# Shaping a helical minibinder against ribosomal protein bL21

A phenylalanine sits among the aliphatic side chains of a few β-strands in bL21, a protein of the bacterial large ribosomal subunit. Beside this hydrophobic patch runs a loop carrying several charged residues and a proline. A 92-residue minibinder meets the site with its fourth and fifth helices. All structures and outcomes here are computed, and none comes from an experiment.

Target sequence: MLAIIKTGGKQYKVKEGDKIKIEKIQGQEGDTVVFSEVLFVGDEKEAKVGTPMLAGVTVEGKVLSQEKDKKVWGIKHKPKKRYKVKFGHRQQITVVEITKIG

Starting binder: SEELWRVLREVFEEAYEEAEEPESRRALGRFVALLRRGASEEEFKRALRQHRGVLDDLVLFILNKVIEAKMAGDPRVAEYIKQILEIVIAQQ

In silico complex, binder last:
Amino acid sequence: MLAIIKTGGKQYKVKEGDKIKIEKIQGQEGDTVVFSEVLFVGDEKEAKVGTPMLAGVTVEGKVLSQEKDKKVWGIKHKPKKRYKVKFGHRQQITVVEITKIG
Amino acid sequence: SEELWRVLREVFEEAYEEAEEPESRRALGRFVALLRRGASEEEFKRALRQHRGVLDDLVLFILNKVIEAKMAGDPRVAEYIKQILEIVIAQQ
């Protein structure tokens, strides 16, 4: 079973047991976190898609660590935006283990 | 159905135009070329499996197109695009 969640303005494709690096959220190592913005739940045979979110569907995870990730360089080109060059910055992230979908 | 494959081609053409990563853009270009020349369903699915590295981003793109169609009140188009999403998920 697969879910797509939205947190920190980004979307993540997750399955139970996955360890993901997301935009920093509050919490200590071992804390349970609940993601309430779920866009999709399903598998290759059946899919539920939100409008934009699925009502009454959540994804649970456990905070594994709070980290400052490696420096991130570069700019993604977007067709509707002016192109920019950025120098490096450290990204603050939370590592979460997905424990339950639905 | 012919409508599903037409919508599939249109969705993939849009993904190609919006692709930012060079590898993703190259893979999408190959998918579009296959669809334009009338490749079989199995040939297309095989091409998707050969490029599994881009499928995560493709799944996210197609999901957002489903949501857009649902929000626009076009459930028929949304259903076609949802079937495309299921096809792509199945190749992972």

Each trial makes one or two replacements in the baseline, the best design so far, and is judged against it.

## Trial 1: I67Q

Q: Binder I67, on helix 4, rests against target L39, V49 and P52. What happens when it becomes glutamine?

A: The replacement is predicted to weaken binding greatly and is dropped. No reliable bound structure emerges. A polar amide probably pays to shed its water among these nonpolar side chains and gains little in return.

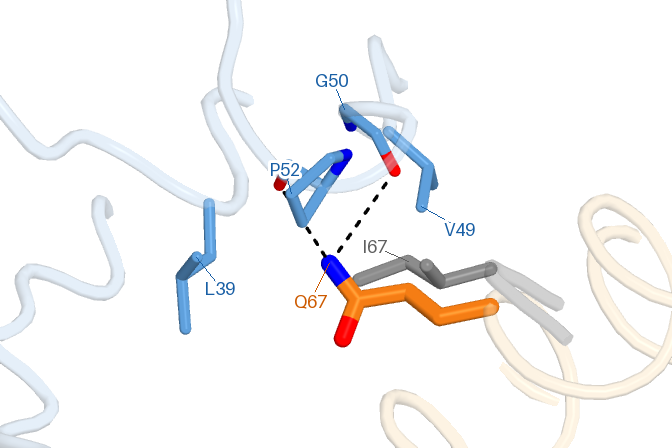
I67Q near target L39, V49, G50 and P52, with the old side chain in gray, the new one in orange and target residues in blue. Only one of the repeated predictions is pictured each time, with dashes for its possible hydrogen bonds; the discussion ignores those that don't recur across predictions.

## Trial 2: L63F and L85F

Q: Binder L63 touches target I4, L39, F40 and V49, while L85 on helix 5 also meets F40. How do two phenylalanines fare?

A: The pair comes out behind in the prediction, so both leucines stay. The binder's placement becomes uncertain. The rings may crowd target F40, though neither can be blamed alone.

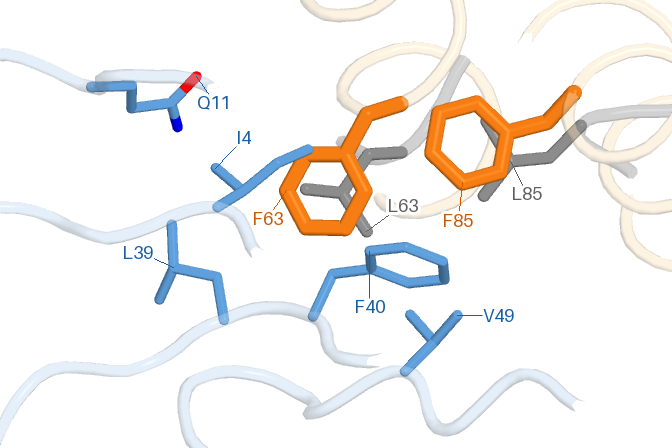
L63F and L85F with target I4, Q11, L39, F40 and V49.

## Trial 3: L60I

Q: On helix 4, binder L60 lies against target I4. Does switching to its isomer matter?

A: L60I is predicted to be beneficial and enters the baseline. I60 keeps I4 and adds target Q11, although binder Q92 loses a hydrogen bond to target K13. Branching nearer the backbone may fit this strand surface more closely.

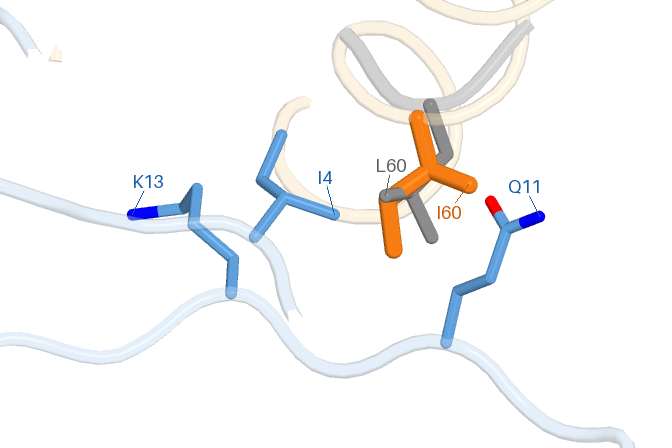
L60I beside target I4, Q11 and K13.

## Trial 4: E86K

Q: Binder E86, on helix 5, contacts target E44. What does reversing its charge do?

A: It is expected to enhance affinity greatly, and K86 is carried forward. The lysine lies against target E44 and E46 and hydrogen-bonds to the backbone of K45, while binder I89 gains target D43. A likely reason is that repulsion from this acidic loop gives way to attraction.

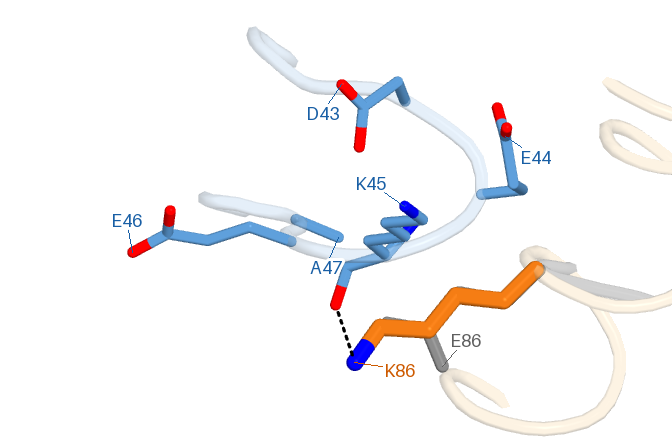
E86K with the target stretch from D43 to A47.

## Trial 5: M71T

Q: Binder M71, on helix 4, covers target T51 and P52. What follows from placing threonine here?

A: The variant is less likely to bind, by the model, and M71 stays. T71 makes no lasting contact, probably because it is too short. Binder K70 gains a hydrogen bond to the backbone of target V49, which apparently does not compensate.

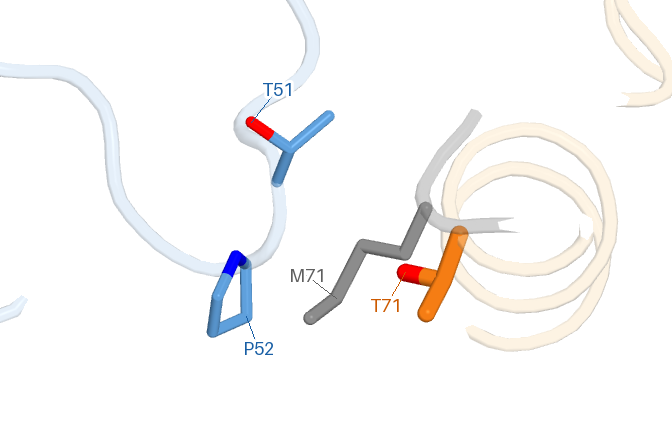
M71T near target T51 and P52.

## Trial 6: A90G

Q: Binder A90, on helix 5, touches target E44. What is the effect of removing its methyl group?

A: The change is predicted to be neutral, and the baseline keeps alanine. G90 only grazes E44, and binder K86 loses contact with target E46. Both contacts seem to contribute little.

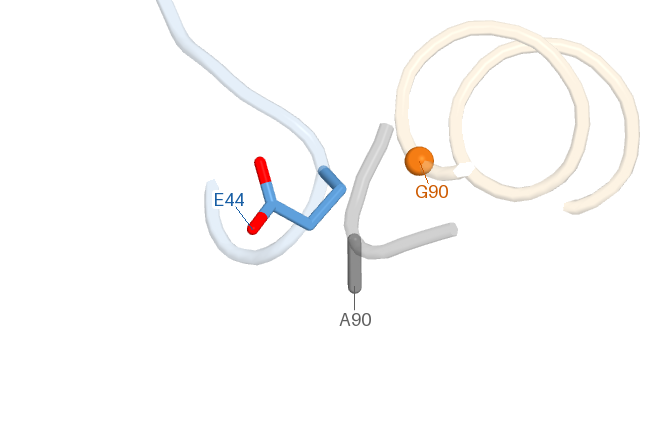
A90G beside target E44.

## Trial 7: K70P and L85W

Q: Binder K70 lies along target V49 and T51, and binder L85 meets F40. How does the design respond to proline at 70 and tryptophan at 85?

A: It falls far behind in the prediction and is set aside, with no dependable bound arrangement. Proline lacks a backbone NH and could disrupt helix 4, while tryptophan could overfill the space by F40. The trial cannot separate these effects.

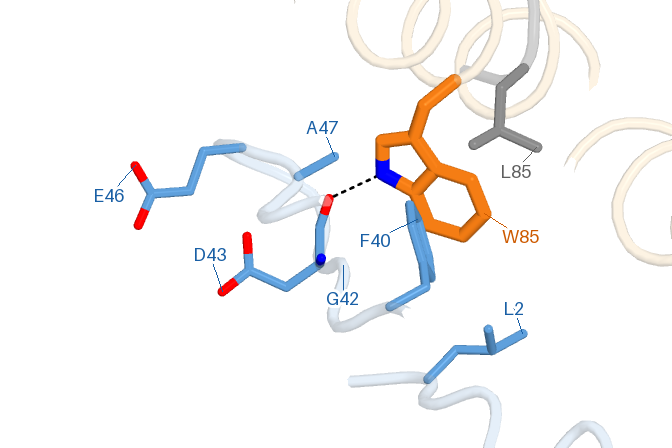
L85W with target L2, F40, G42, D43, E46 and A47.

## Trial 8: M71F

Q: What if binder M71, which contacts target T51 and P52, becomes aromatic?

A: Phenylalanine is expected to reduce affinity sharply, so methionine remains. The model cannot place this binder with confidence. Together with M71T, this suggests that the loop suits a side chain with both reach and flexibility.

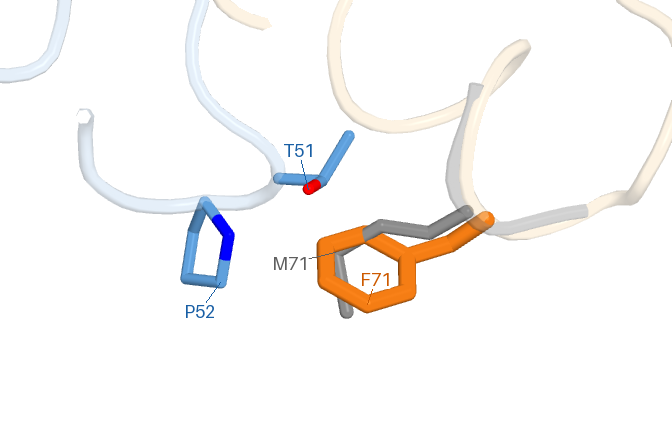
M71F by target T51 and P52, with the variant laid onto the earlier design's pose.

## Trial 9: I67F and I89L

Q: Binder I67 sits on target L39, V49 and P52, and binder I89 on F40, D43 and E44. What do phenylalanine at 67 and leucine at 89 bring?

A: Together they are predicted to be strongly deleterious, and neither is kept. F67 adds target G50, but L89 loses E44, binder V66 loses V49, and binder K70 loses V49 and T51. The ring may prop helix 4 away from the target, though L89 could share responsibility.

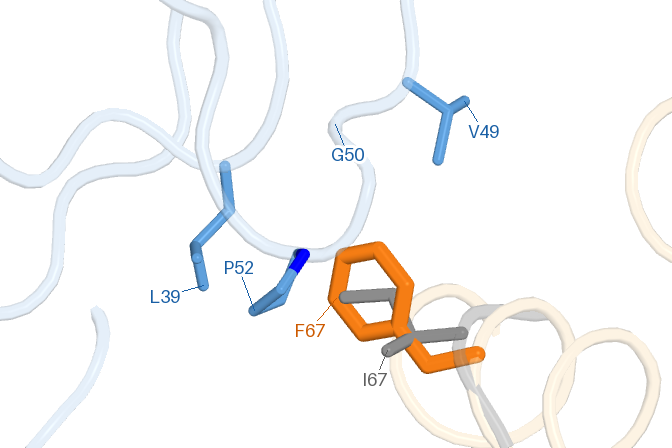
I67F with target L39, V49, G50 and P52, the old binder laid onto the new pose.

## Trial 10: K82V

Q: From helix 5, binder K82 touches target A47 and V49 and hydrogen-bonds to the A47 backbone. How does valine compare?

A: The two come out about level in the prediction, and K82 stays. V82 lacks the hydrogen bond and only brushes both residues. That bond may be worth little because water can take its place.

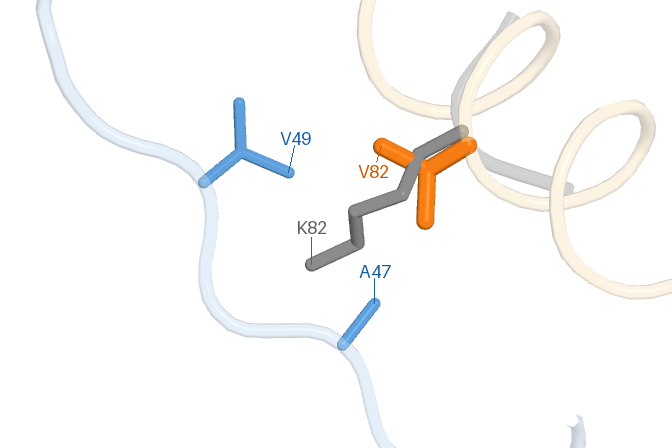
K82V near target A47 and V49.

## Trial 11: V59I

Q: Binder V59, on helix 4, leans on target K13. What does one more carbon do?

A: V59I is predicted to strengthen binding and joins the baseline. I59 still touches only K13, so no new partner explains the gain. It may cover the hydrocarbon part of the lysine better, or favor the helix more than valine does.

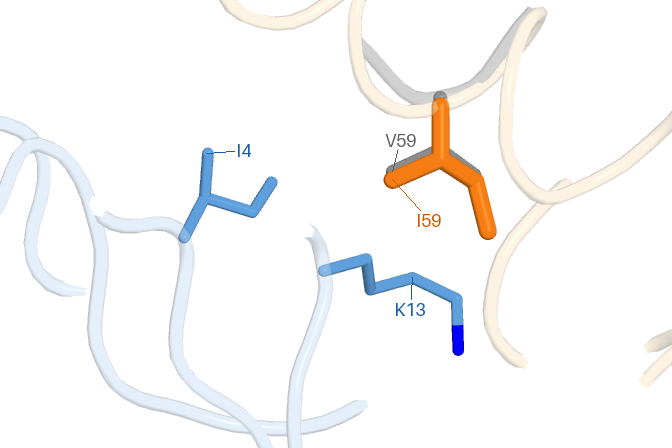
V59I with target I4 and K13.

## Trial 12: K86N

Q: Binder K86 now contacts target E44 and A47 and hydrogen-bonds to the K45 backbone. What happens with asparagine?

A: By the model, the variant is far less likely to bind, and lysine is retained. N86 still touches E44 and bonds to that residue's backbone instead. A hydrogen bond alone thus seems insufficient. The ranking of lysine over both glutamate and asparagine points to positive charge, perhaps helped by length.

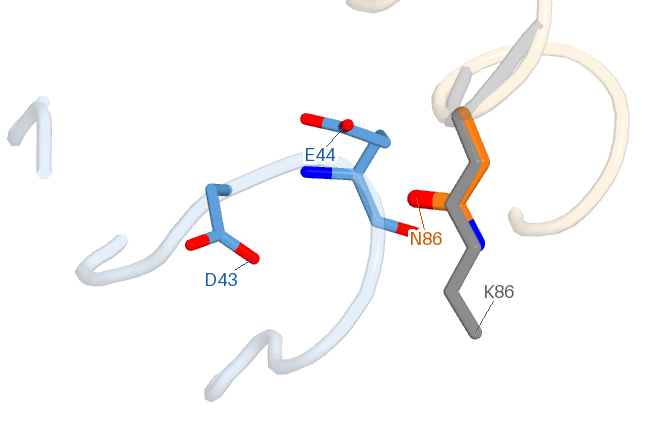
K86N by target D43 and E44, with the old binder laid onto the new pose.

## Trial 13: K70R

Q: Binder K70 touches target V49 and T51 and hydrogen-bonds to the V49 backbone. How does arginine, with the same charge, perform?

A: It is expected to reduce affinity and is not adopted. R70 keeps the bond and T51 but no longer packs against V49. Outside the main site, binder E21 gains target G74, and binder L28 and D57 gain I75. The bulkier tip may shift the fit, but the contacts offer no clear explanation.

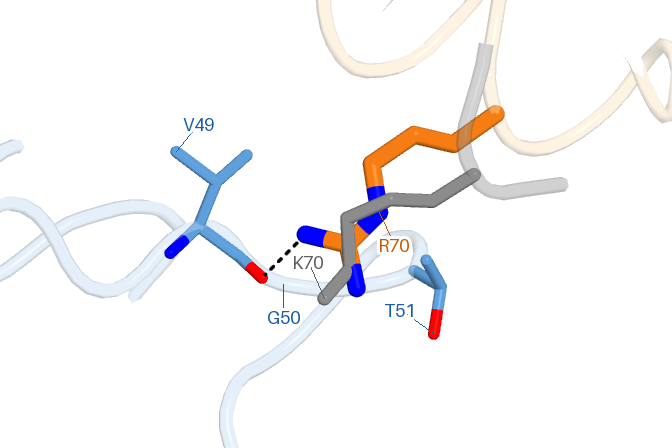
K70R beside target V49, G50 and T51.

## Trial 14: L8A and L63V

Q: Binder L8, on helix 1, has no stable target contact, while L63 meets target I4, L39, F40 and V49. What comes of shrinking them to alanine and valine?

A: The pair comes out ahead in the prediction, and both enter the baseline. A8 stays off the interface, and V63 touches only I4 and F40. Binder I60, K82 and K86 gain packing against target K13, V49 and K45, respectively. A smaller residue at 63 may let the helices settle closer, but an indirect effect of A8 cannot be excluded.

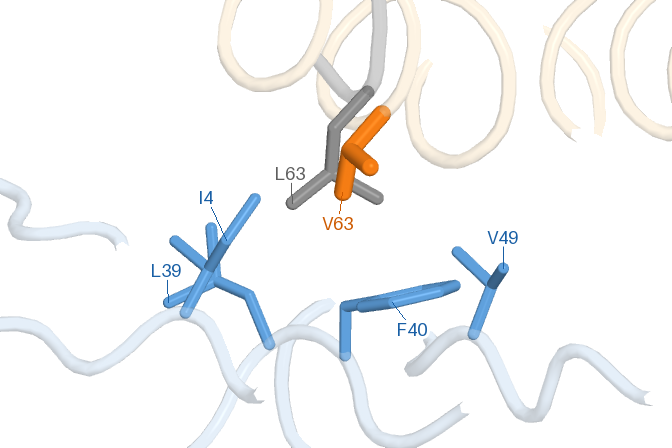
L63V with target I4, L39, F40 and V49.

## Trial 15: A33S

Q: Binder A33, on helix 2, makes no persistent contact with the target. Does serine change anything?

A: Predicted binding is essentially unchanged, and alanine stays. S33 is also clear of the target, so its hydroxyl presumably has little bearing on the interface.

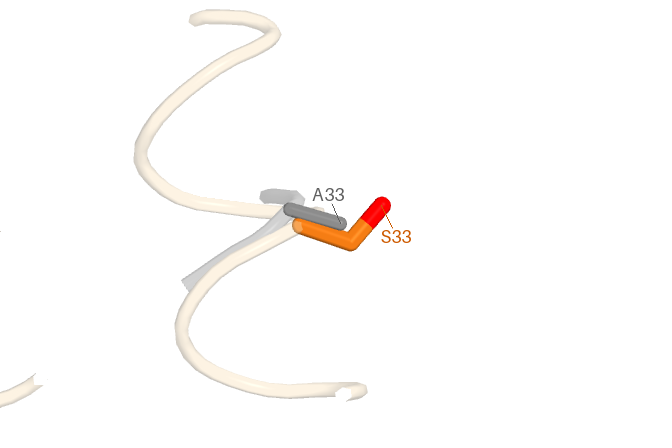
A33S, with no target residue close enough to be drawn.

## Trial 16: Q92Y

Q: The binder's C-terminal Q92 hydrogen-bonds to target K13 in the current baseline. What does tyrosine do there?

A: Q92Y is predicted to be neutral and is not carried forward. The ring only skims target L2 and K13, and binder I59 loses its contact with K13. A bond from a chain end, which is often mobile, probably adds little.

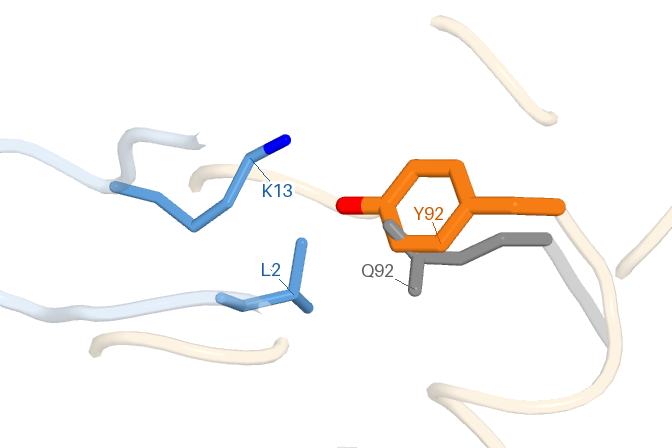
Q92Y near target L2 and K13.

## Trial 17: K70T

Q: Binder K70 now touches target T51 and hydrogen-bonds to the V49 backbone. How does the shorter threonine fare?

A: The variant is about as likely to bind, by the model, and the baseline stands. T70 keeps T51 without the bond, and binder K82 loses both its bond and its packing with target A47. As with K82V, these backbone bonds appear dispensable.

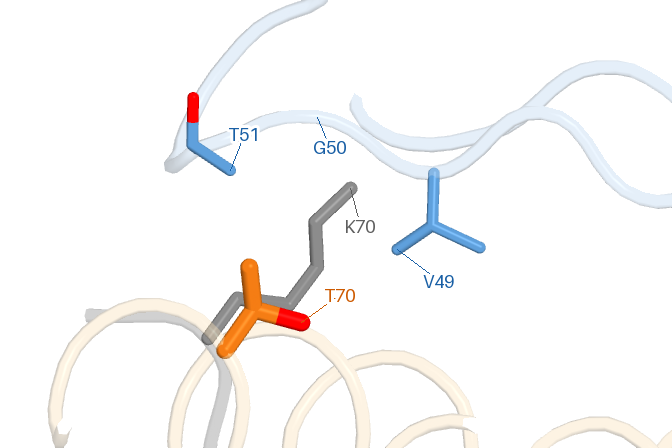
K70T with target V49, G50 and T51.

## Trial 18: D56E and I67L

Q: On helix 4, binder D56 forms a salt bridge with target K13, and I67 contacts target L39, V49 and P52. What do glutamate at 56 and leucine at 67 do together?

A: They are predicted to weaken binding, and neither is kept. E56 touches K13 without the salt bridge, and L67 loses L39. Binder M71 also loses target P52, and binder K82 loses V49. Either replacement could be responsible, since each preserves chemistry while altering geometry.

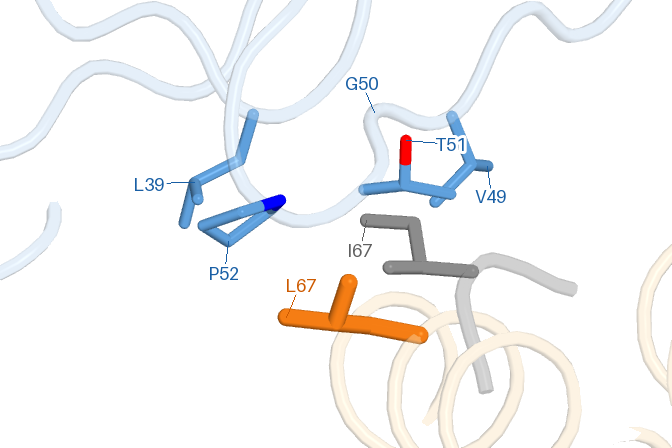
I67L with target L39, V49, G50, T51 and P52.

## The resulting design: L8A, V59I, L60I, L63V and E86K

The best design overall is the baseline set in trial 14. It comes out far ahead of the start in the prediction, and its interface is modelled with confidence.

Final binder: SEELWRVAREVFEEAYEEAEEPESRRALGRFVALLRRGASEEEFKRALRQHRGVLDDLIIFIVNKVIEAKMAGDPRVAEYIKQILKIVIAQQ

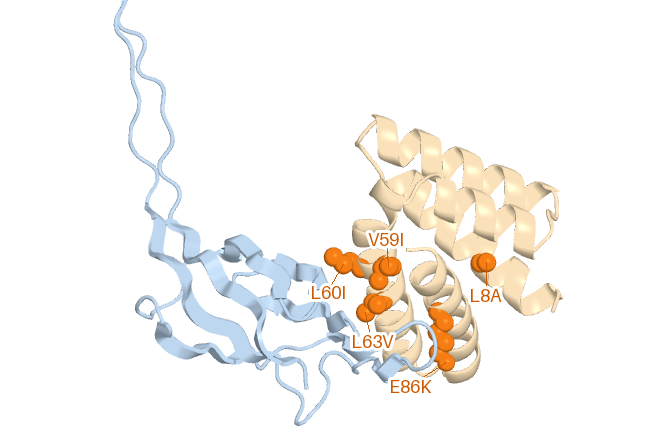
The whole final complex, with the target in pale blue, the binder in pale orange and side chains that differ from the start as orange spheres.

## What this target wants from a binder

The predictions favor a compact aliphatic face on helix 4. Binder I67 fits against target L39, V49 and P52, and every variant that replaces it falls behind, although only glutamine is tested alone. Isoleucine is preferred at binder positions 59 and 60, near target I4, Q11 and K13. Valine at 63, tested only alongside L8A, suits target I4 and F40. Over target T51 and P52, the flexible binder M71 does better than either threonine or phenylalanine.

On helix 5, the clearest predicted preference is for a long, positively charged K86 facing the target's acidic loop. Binder L85 and I89 cover target F40. Back on helix 4, D56 pairs with target K13 and N64 with target Q11. The best design keeps these four residues, but no trial isolates their worth.

Binder positions 33, 82, 90 and 92 tolerate the replacements tried, and position 70 accepts threonine though not arginine. The predictions argue against a polar residue at 67, glutamate or asparagine at 86, and probably proline within helix 4. They also disfavor every variant that brings an aromatic ring onto the central hydrophobic patch, where close fit appears to matter more than bulk.